The binder, a nanobody, covered a mostly helical patch on a HIT domain-containing protein from an unclassified Aureimonas. Two helices and their neighbouring loops offered a mix of hydrophobic and charged side chains. All structures and binding outcomes described here came from computation, not experiment.

Target sequence: MQAASDHELDARLRADTFPVLDLPLSQLLLMNDRRWPWAILVPRRPGITELFDLDEADRHQLDAEACRVAQALKTLAGAEKMNIATLGNVVRQFHLHVVARSSGDANWPAPVWGFGSRQAYSPFEAEATVARLQESLS

Starting nanobody: QVQLVESGGGLVRPGGSLRLSCAASGSISSLMIMGWYRQAPGKQRELVARITGTGSTEYADSVKGRFTISRDNAKNAVYLQMNSLKPEDTAVYYCNAYNLLSGRQDYWGQGTQVTVSS

Predicted complex (target, then binder):
Amino acid sequence: MQAASDHELDARLRADTFPVLDLPLSQLLLMNDRRWPWAILVPRRPGITELFDLDEADRHQLDAEACRVAQALKTLAGAEKMNIATLGNVVRQFHLHVVARSSGDANWPAPVWGFGSRQAYSPFEAEATVARLQESLS
Amino acid sequence: QVQLVESGGGLVRPGGSLRLSCAASGSISSLMIMGWYRQAPGKQRELVARITGTGSTEYADSVKGRFTISRDNAKNAVYLQMNSLKPEDTAVYYCNAYNLLSGRQDYWGQGTQVTVSS
Repeated sequence: MQAASDHELDARLRADTFPVLDLPLSQLLLMNDRRWPWAILVPRRPGITELFDLDEADRHQLDAEACRVAQALKTLAGAEKMNIATLGNVVRQFHLHVVARSSGDANWPAPVWGFGSRQAYSPFEAEATVARLQESLS
Repeated sequence: QVQLVESGGGLVRPGGSLRLSCAASGSISSLMIMGWYRQAPGKQRELVARITGTGSTEYADSVKGRFTISRDNAKNAVYLQMNSLKPEDTAVYYCNAYNLLSGRQDYWGQGTQVTVSS
């Protein structure tokens, strides 16, 4: 297992998200787009750009964390579906998206990527949302 | 579905006080932000105050120090205590409940008139 001290969050991810908490493996982030309940998991391992760069134990841990976050977010949002995916075409650091979806949400039924213009949280809204996620996952 | 019903509006002299109440049907999710907006004739609706399920508050600058929002989750209610009322506070006041995580749960009441006049 690689030491977490070499991990650094990609500048674009840092700029576009709010920190929520650290899980045993992953840093949990909230995407700054209030159109969808959208969390991001970033394994705290240096040099990881693909899912297969993680060793088997870390992949199992990531899967458990993704399921835990997805279940929590689905409940909190009252969502119909969870979309879990990784892309990486722009931000090369490996990160896993966990997005709650419901009929009639923005761009339904298509994926959230590339659609429209971001609707940022206000500082009040971001604080409230982060606190809720922290409370649910603590 | 959440239905919101405001009460407590009325006519009051400058410097007076009113307490608005908003009763919600069903359980109000602790994730919902509840609040009060107001709309004067010919103006856009504006935020007055809002409150999270855990009690964090936000106020418009024009009402800070005069208005207090509070929430009773057990009674599914939100309140606006309005003190030191001014003629410019005259408006229809709307209760709102908004679920930050859903985005689709944006509920409005029918409004209650507040008139501040001599």

Residues are numbered sequentially along each chain, without an antibody numbering scheme. At the start, binder I33, R50, T52 and E58 gathered around target F124, and R50 also formed a salt bridge with target E125 and a hydrogen bond to S122. Binder L31 lay against target L76 and R132, L100 against E125, and L101 against P37, L76, A77 and T129. Each round edited the working design, the best nanobody so far, and was compared with it.

Round 1 tried E58M+S102W, which ranked far lower. In CDR2, E58 had rested on target F124, while S102 in CDR3 had grazed target A77. The variant had no reliable pose, so crowding by the large tryptophan was only a guess. The starting nanobody remained the working design.

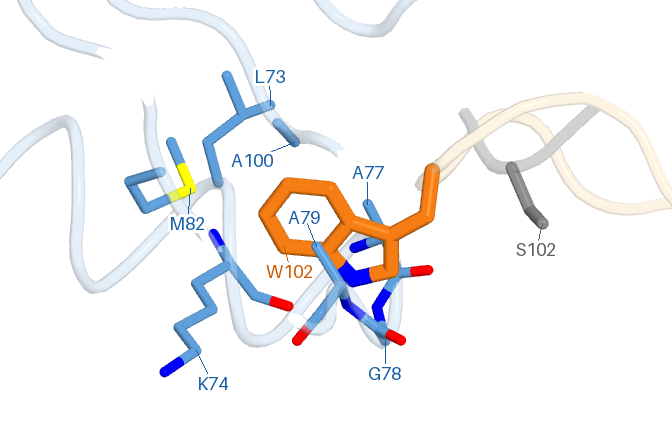
S102W near target K74, A77 and G78, with the variant laid onto the earlier pose; the old side chain is gray, the new one orange and target residues blue. Here and below, any dashes link polar atoms that lie close in one sampled model; the text follows the consensus of the predictions, so the two can differ.

In round 2, S30E+T52Q ranked far lower and was dropped. S30 in CDR1 had made no steady contact, but T52 had packed against target F124. A longer glutamine may have fitted poorly beside that ring, though no dependable pose emerged to show it.

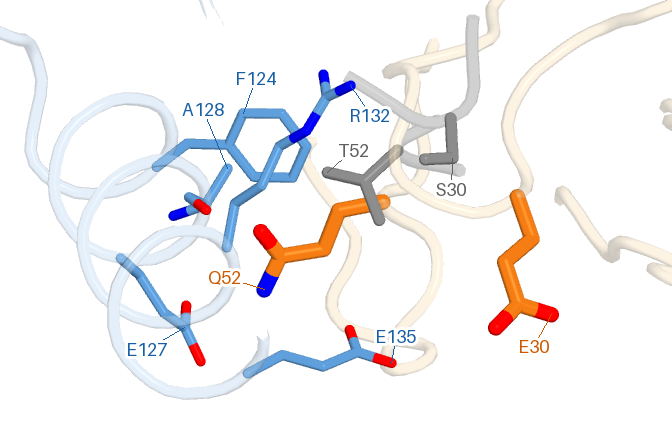
T52Q and S30E, with target F124, E127, A128 and R132.

Round 3 brought Y98D+R104K, and the ranking held about level. Neither tyrosine nor aspartate at CDR3 position 98 touched the target steadily. The lysine lost the faint contact of R104 with target S102 and S103, and binder L101 came off target A77. Little seemed to depend on these contacts, and the edits were not kept.

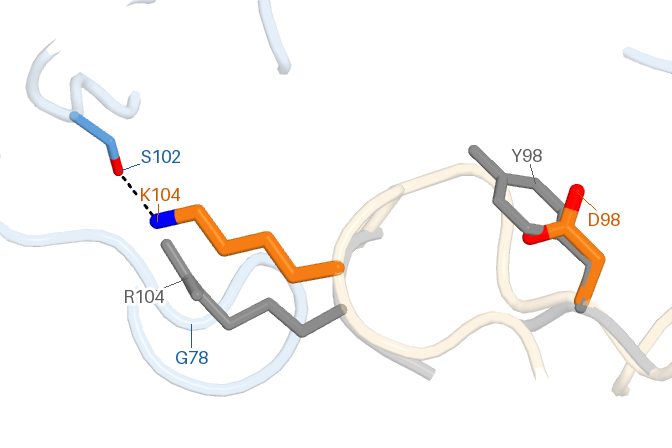
R104K and Y98D with target G78 and S102, the old binder laid onto the new pose.

With I33P+S102R, round 4 ended in a near tie. The CDR1 proline retained target F124 and added A128, while the arginine hydrogen-bonded to the backbone of target T75 and L76. The pose shifted: binder T54 and S56 reached target E127, but L31 left target L76 and L101 left A77. Gains and losses may have cancelled, and the working design stood.

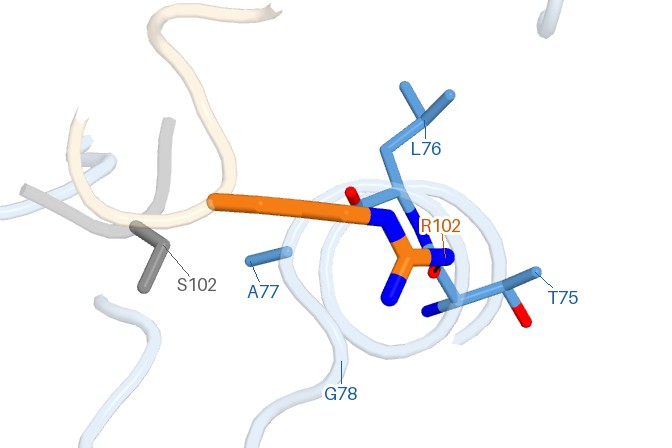
S102R beside target T75, L76, A77 and G78.

Round 5 tested S30R+I51Y, which ranked much lower and was discarded. Neither original residue had engaged the target much, although I51 brushed target F124. This position usually faces a nanobody's core, so tyrosine might have distorted CDR2, but there was no trustworthy pose to check.

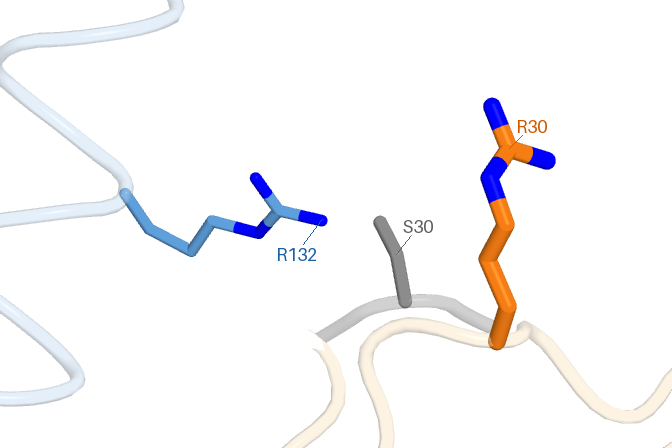
S30R near target R132, with the variant laid onto the earlier pose.

Round 6 introduced L100P+S102N, which ranked far higher and became the working design. Where serine had only grazed target A77, asparagine packed against it and hydrogen-bonded to its backbone, a natural role for an amide at a helix end. Proline gave up the leucine's contact with target E125 and only brushed T129, but may have stiffened CDR3. Binder I33 also gained target A128, and S56 bonded to target E127. Neither edit could be credited alone.

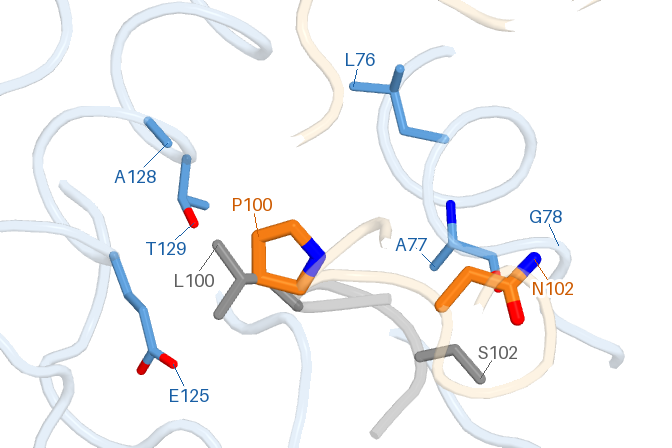
S102N and L100P, with target L76, A77, E125 and T129.

The edits of round 7, R50M+P100T, ranked far lower and were set aside. Methionine still lay on target F124 but could not replace the arginine's salt bridge to E125. Threonine packed on target E125 and hydrogen-bonded to T129, while binder T52 lost target A128. The missing charge pair, the loss of proline's rigidity, or both probably outweighed the new bond.

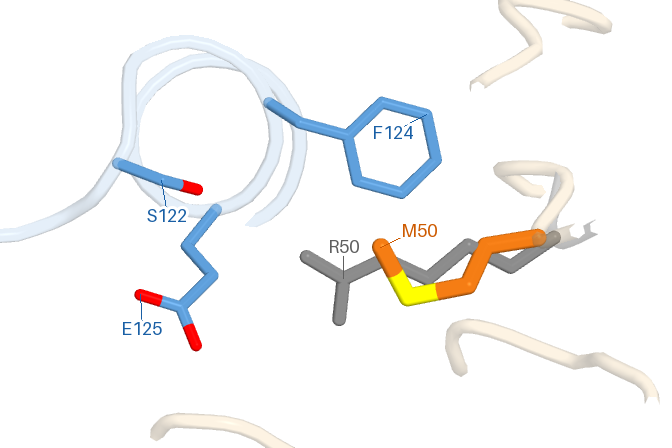
R50M with target S122, F124 and E125.

Round 8 made S56G+R104N, and the variant ranked lower. In the working design, S56 hydrogen-bonded to target E127 and R104 to the backbone of target G78. Glycine and the shorter asparagine made neither bond, and another, from binder Y98 to target E125, also disappeared. These combined losses plausibly explained the drop, and the edits were left behind.

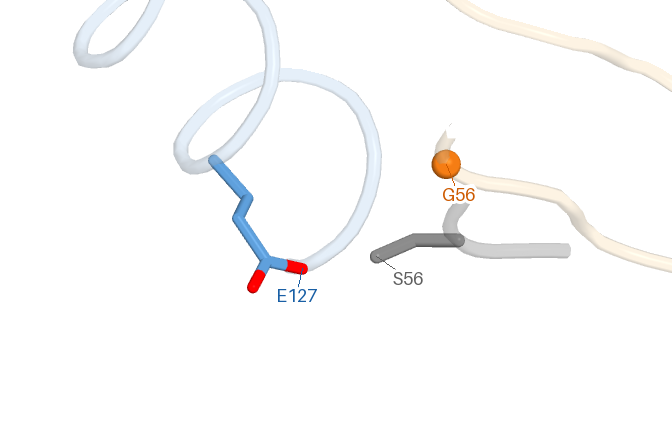
S56G beside target E127.

In round 9, M32D+Y98R ranked higher and was carried forward. Arginine turned the tyrosine's hydrogen bond with target E125 into a salt bridge, giving that acid a second positive partner. In CDR1, aspartate packed against target R132, which methionine had scarcely reached. Binder L101 gained target L73, while L31 lost target R132. Better charge matching was a likely reason, though the two edits were not separated.

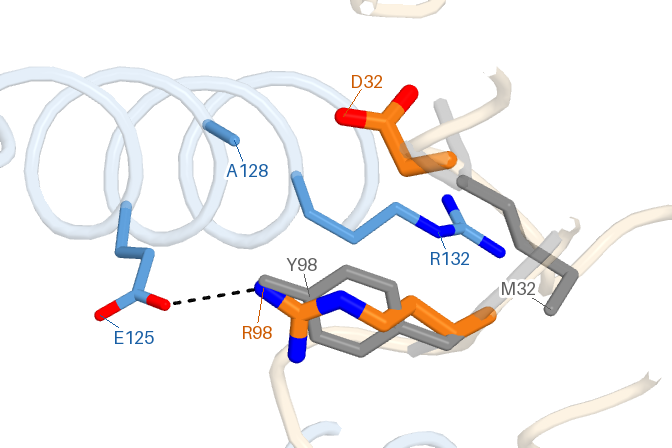
M32D and Y98R, with target E125, A128 and R132.

Round 10 tried S29Y+N102M, which ranked lower and was not adopted. Serine had bonded to target R132 through the backbone; tyrosine packed on R132 and hydrogen-bonded to E135. Binder D32 also formed a salt bridge with target R132. Methionine, however, touched target A77 without the asparagine's backbone bond, a loss that may have outweighed the gains in CDR1.

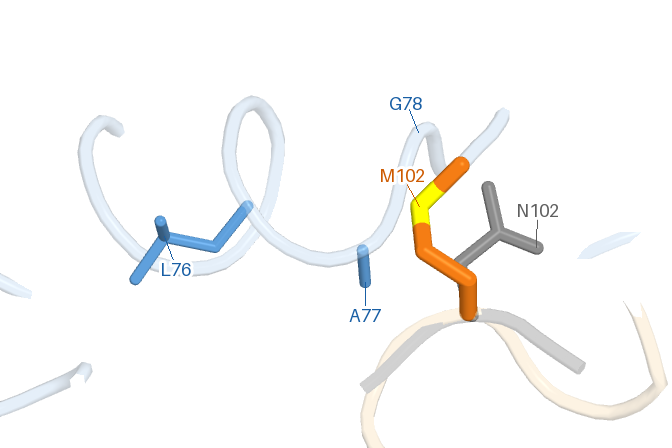
N102M beside target L76, A77 and G78.

L101F+N102Y followed in round 11 and ranked below the working design, which was retained. Phenylalanine kept the leucine's contacts with target P37, L73, L76 and T129, adding A77 and R132. Tyrosine packed on target R35 and lacked the bond to A77. Wider hydrophobic contact did not rescue the pair, although phenylalanine alone went untested.

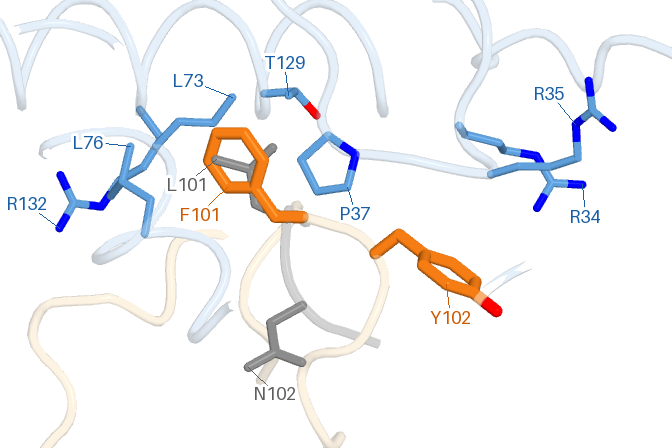
L101F and N102Y, with target R35, P37, L73, L76, T129 and R132.

Round 12 combined N102Y+R104W and ranked far lower. Tyrosine lay on target A77 and G78, again without the hydrogen bond. Tryptophan traded the bond to target G78 for one to the R34 backbone, and packed on R34, Y121 and E125. Binder N99 lost its bond to the backbone of target L76. The two rings seemed to disrupt the polar anchoring of CDR3, and neither was kept.

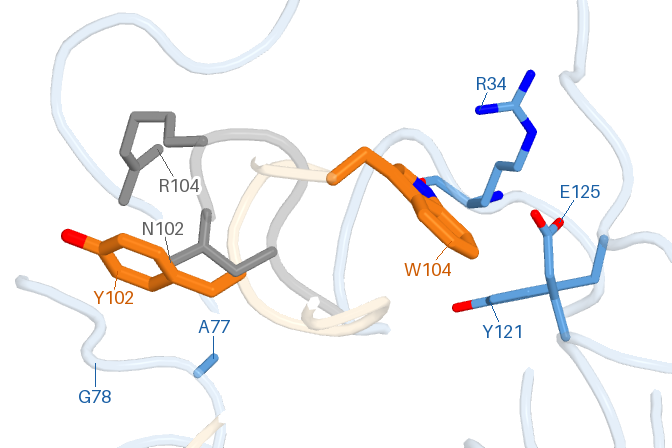
R104W and N102Y with target R34, A77, G78, Y121 and E125, the old binder laid onto the new pose.

For D32W+S56F, in round 13, the ranking hardly moved. Tryptophan made only glancing contact with target R132, but binder L31 now packed there and on target E135. Phenylalanine leaned on target E127, and binder T52 took over hydrogen bonding to it. Neighbours apparently compensated for both edits, and the working design was unchanged.

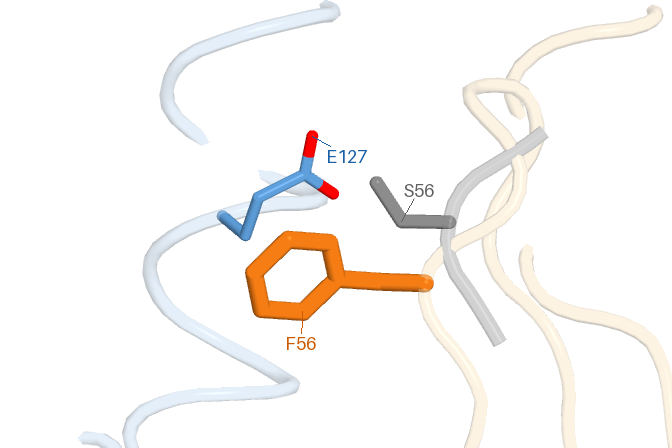
S56F beside target E127.

Round 14 tested S30T+P100I, which ranked lower and was dropped. Threonine made firmer contact with target R132, and isoleucine packed on target E125 much as the original leucine had. Binder N99 lost its bond to target L76, L101 lost L73, and binder R104 came near the like-charged target R34. This suggested that proline had helped to position the loop.

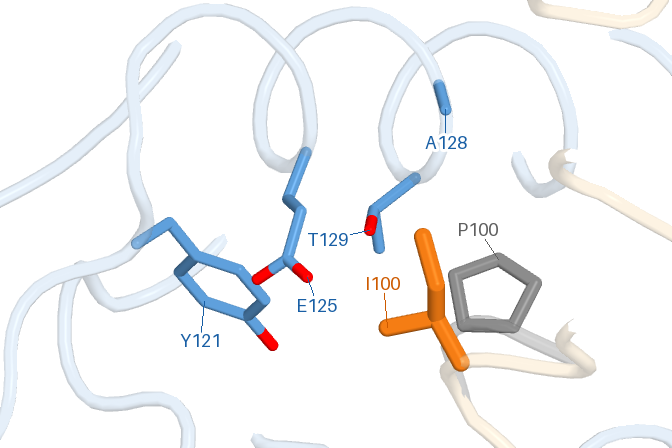
P100I with target Y121, E125, A128 and T129.

Round 15 brought S29N+S56T and ranked about the same. Asparagine preserved the backbone-mediated bond to target R132. Threonine kept a hydroxyl for target E127 and added some packing, while binder P100 reached target A128. These conservative edits offered no clear advantage and were not carried forward.

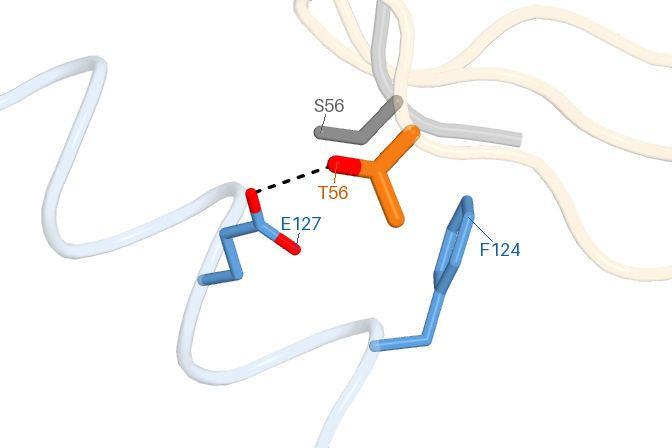
S56T with target F124 and E127.

In round 16, D32E+R50Y ranked much lower and was discarded. The longer glutamate lay on target A128 instead of R132. Tyrosine, like methionine earlier, retained target F124 but lost the salt bridge to E125. Both variants lacking R50 had fallen sharply, which pointed to its charge, although each carried a second edit.

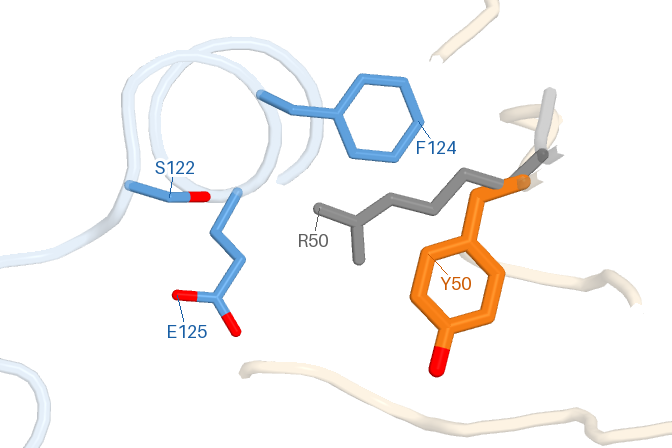
R50Y with target S122, F124 and E125.

Round 17 introduced T54R+G103R, which ranked higher and became the working design. In CDR2, threonine had only skimmed target A131. Arginine packed along it, hydrogen-bonded to target Q134 and formed a salt bridge with E135, while binder P100 settled on target A128 and T129. R103, replacing a glycine with no steady contact, sat near the like-charged target R34, and binder D32 was now near target E135. The contacts made R54 the likelier source of the gain, without proving it.

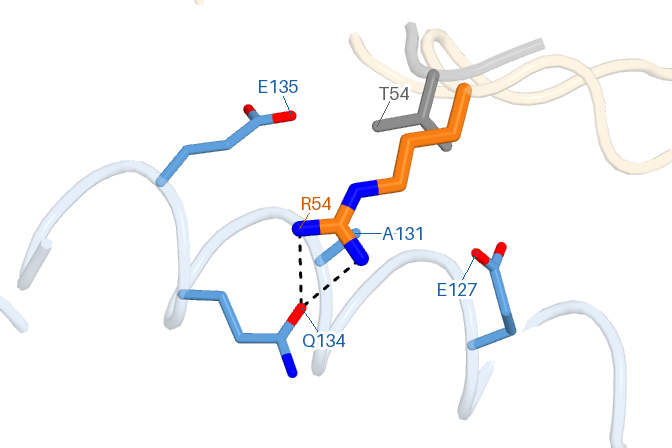
T54R with target E127, A131, Q134 and E135.

Round 18 tried S30R+Q105L, which ranked lower and was not kept. Serine had brushed target R132, and arginine only brushed T75, L76 and R132. Position 105 in CDR3 made no steady contact before or after, and binder D32 was no longer close to target E135. The contacts did not explain the drop.

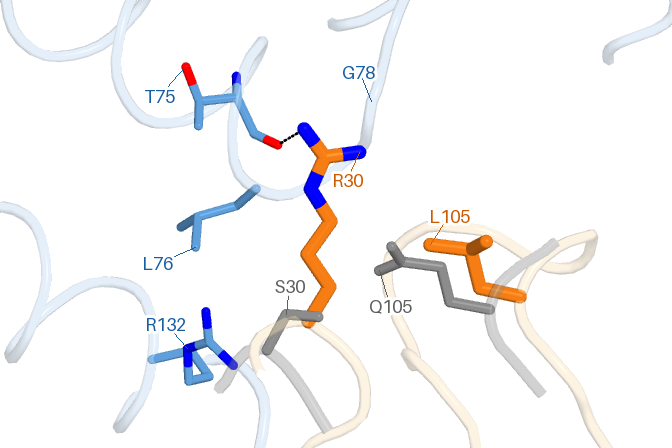
S30R and Q105L, with target T75, L76, G78 and R132.

The best design overall came from round 17 and carried M32D+T54R+Y98R+L100P+S102N+G103R. It ranked far higher than the starting nanobody, with a confidently predicted interface.

Final nanobody: QVQLVESGGGLVRPGGSLRLSCAASGSISSLDIMGWYRQAPGKQRELVARITGRGSTEYADSVKGRFTISRDNAKNAVYLQMNSLKPEDTAVYYCNARNPLNRRQDYWGQGTQVTVSS

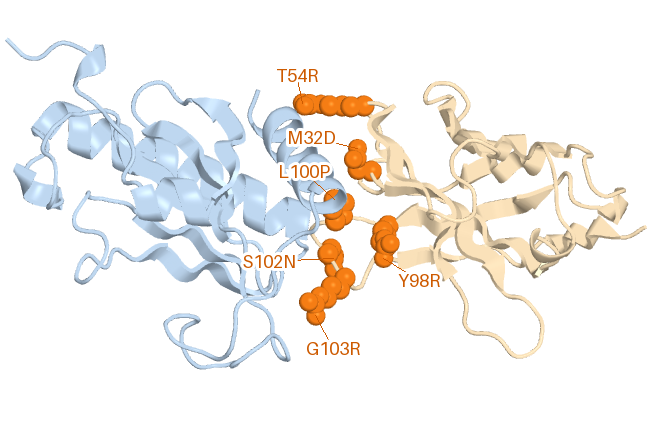
The whole final complex, with the target pale blue, the binder pale orange and side chains that differ from the start as orange spheres.

Against this target, the predictions favored a binder that surrounded target F124, here with I33, R50, T52 and E58, and met the acids on that helix with long, positive side chains. Binder R50 paired with target E125 and R54 with E135. R98 also suited target E125 when introduced, though it was not among the final model's main contacts. In CDR3, the favored combination was proline at 100 against target A128 and T129, leucine at 101 against target L76, T129, R132 and L133, and asparagines at 99 and 102 bonding to the backbone of target L76 and A77.

Binder positions 32 and 56 appeared more tolerant, accepting even aromatic rings in one variant. The predictions argued against removing the charge at 50, replacing the proline at 100, or putting bulky side chains that made no backbone bond at 102, and no variant edited at 30 helped. Because every edit came with a partner, these preferences remained inferences about predicted binding.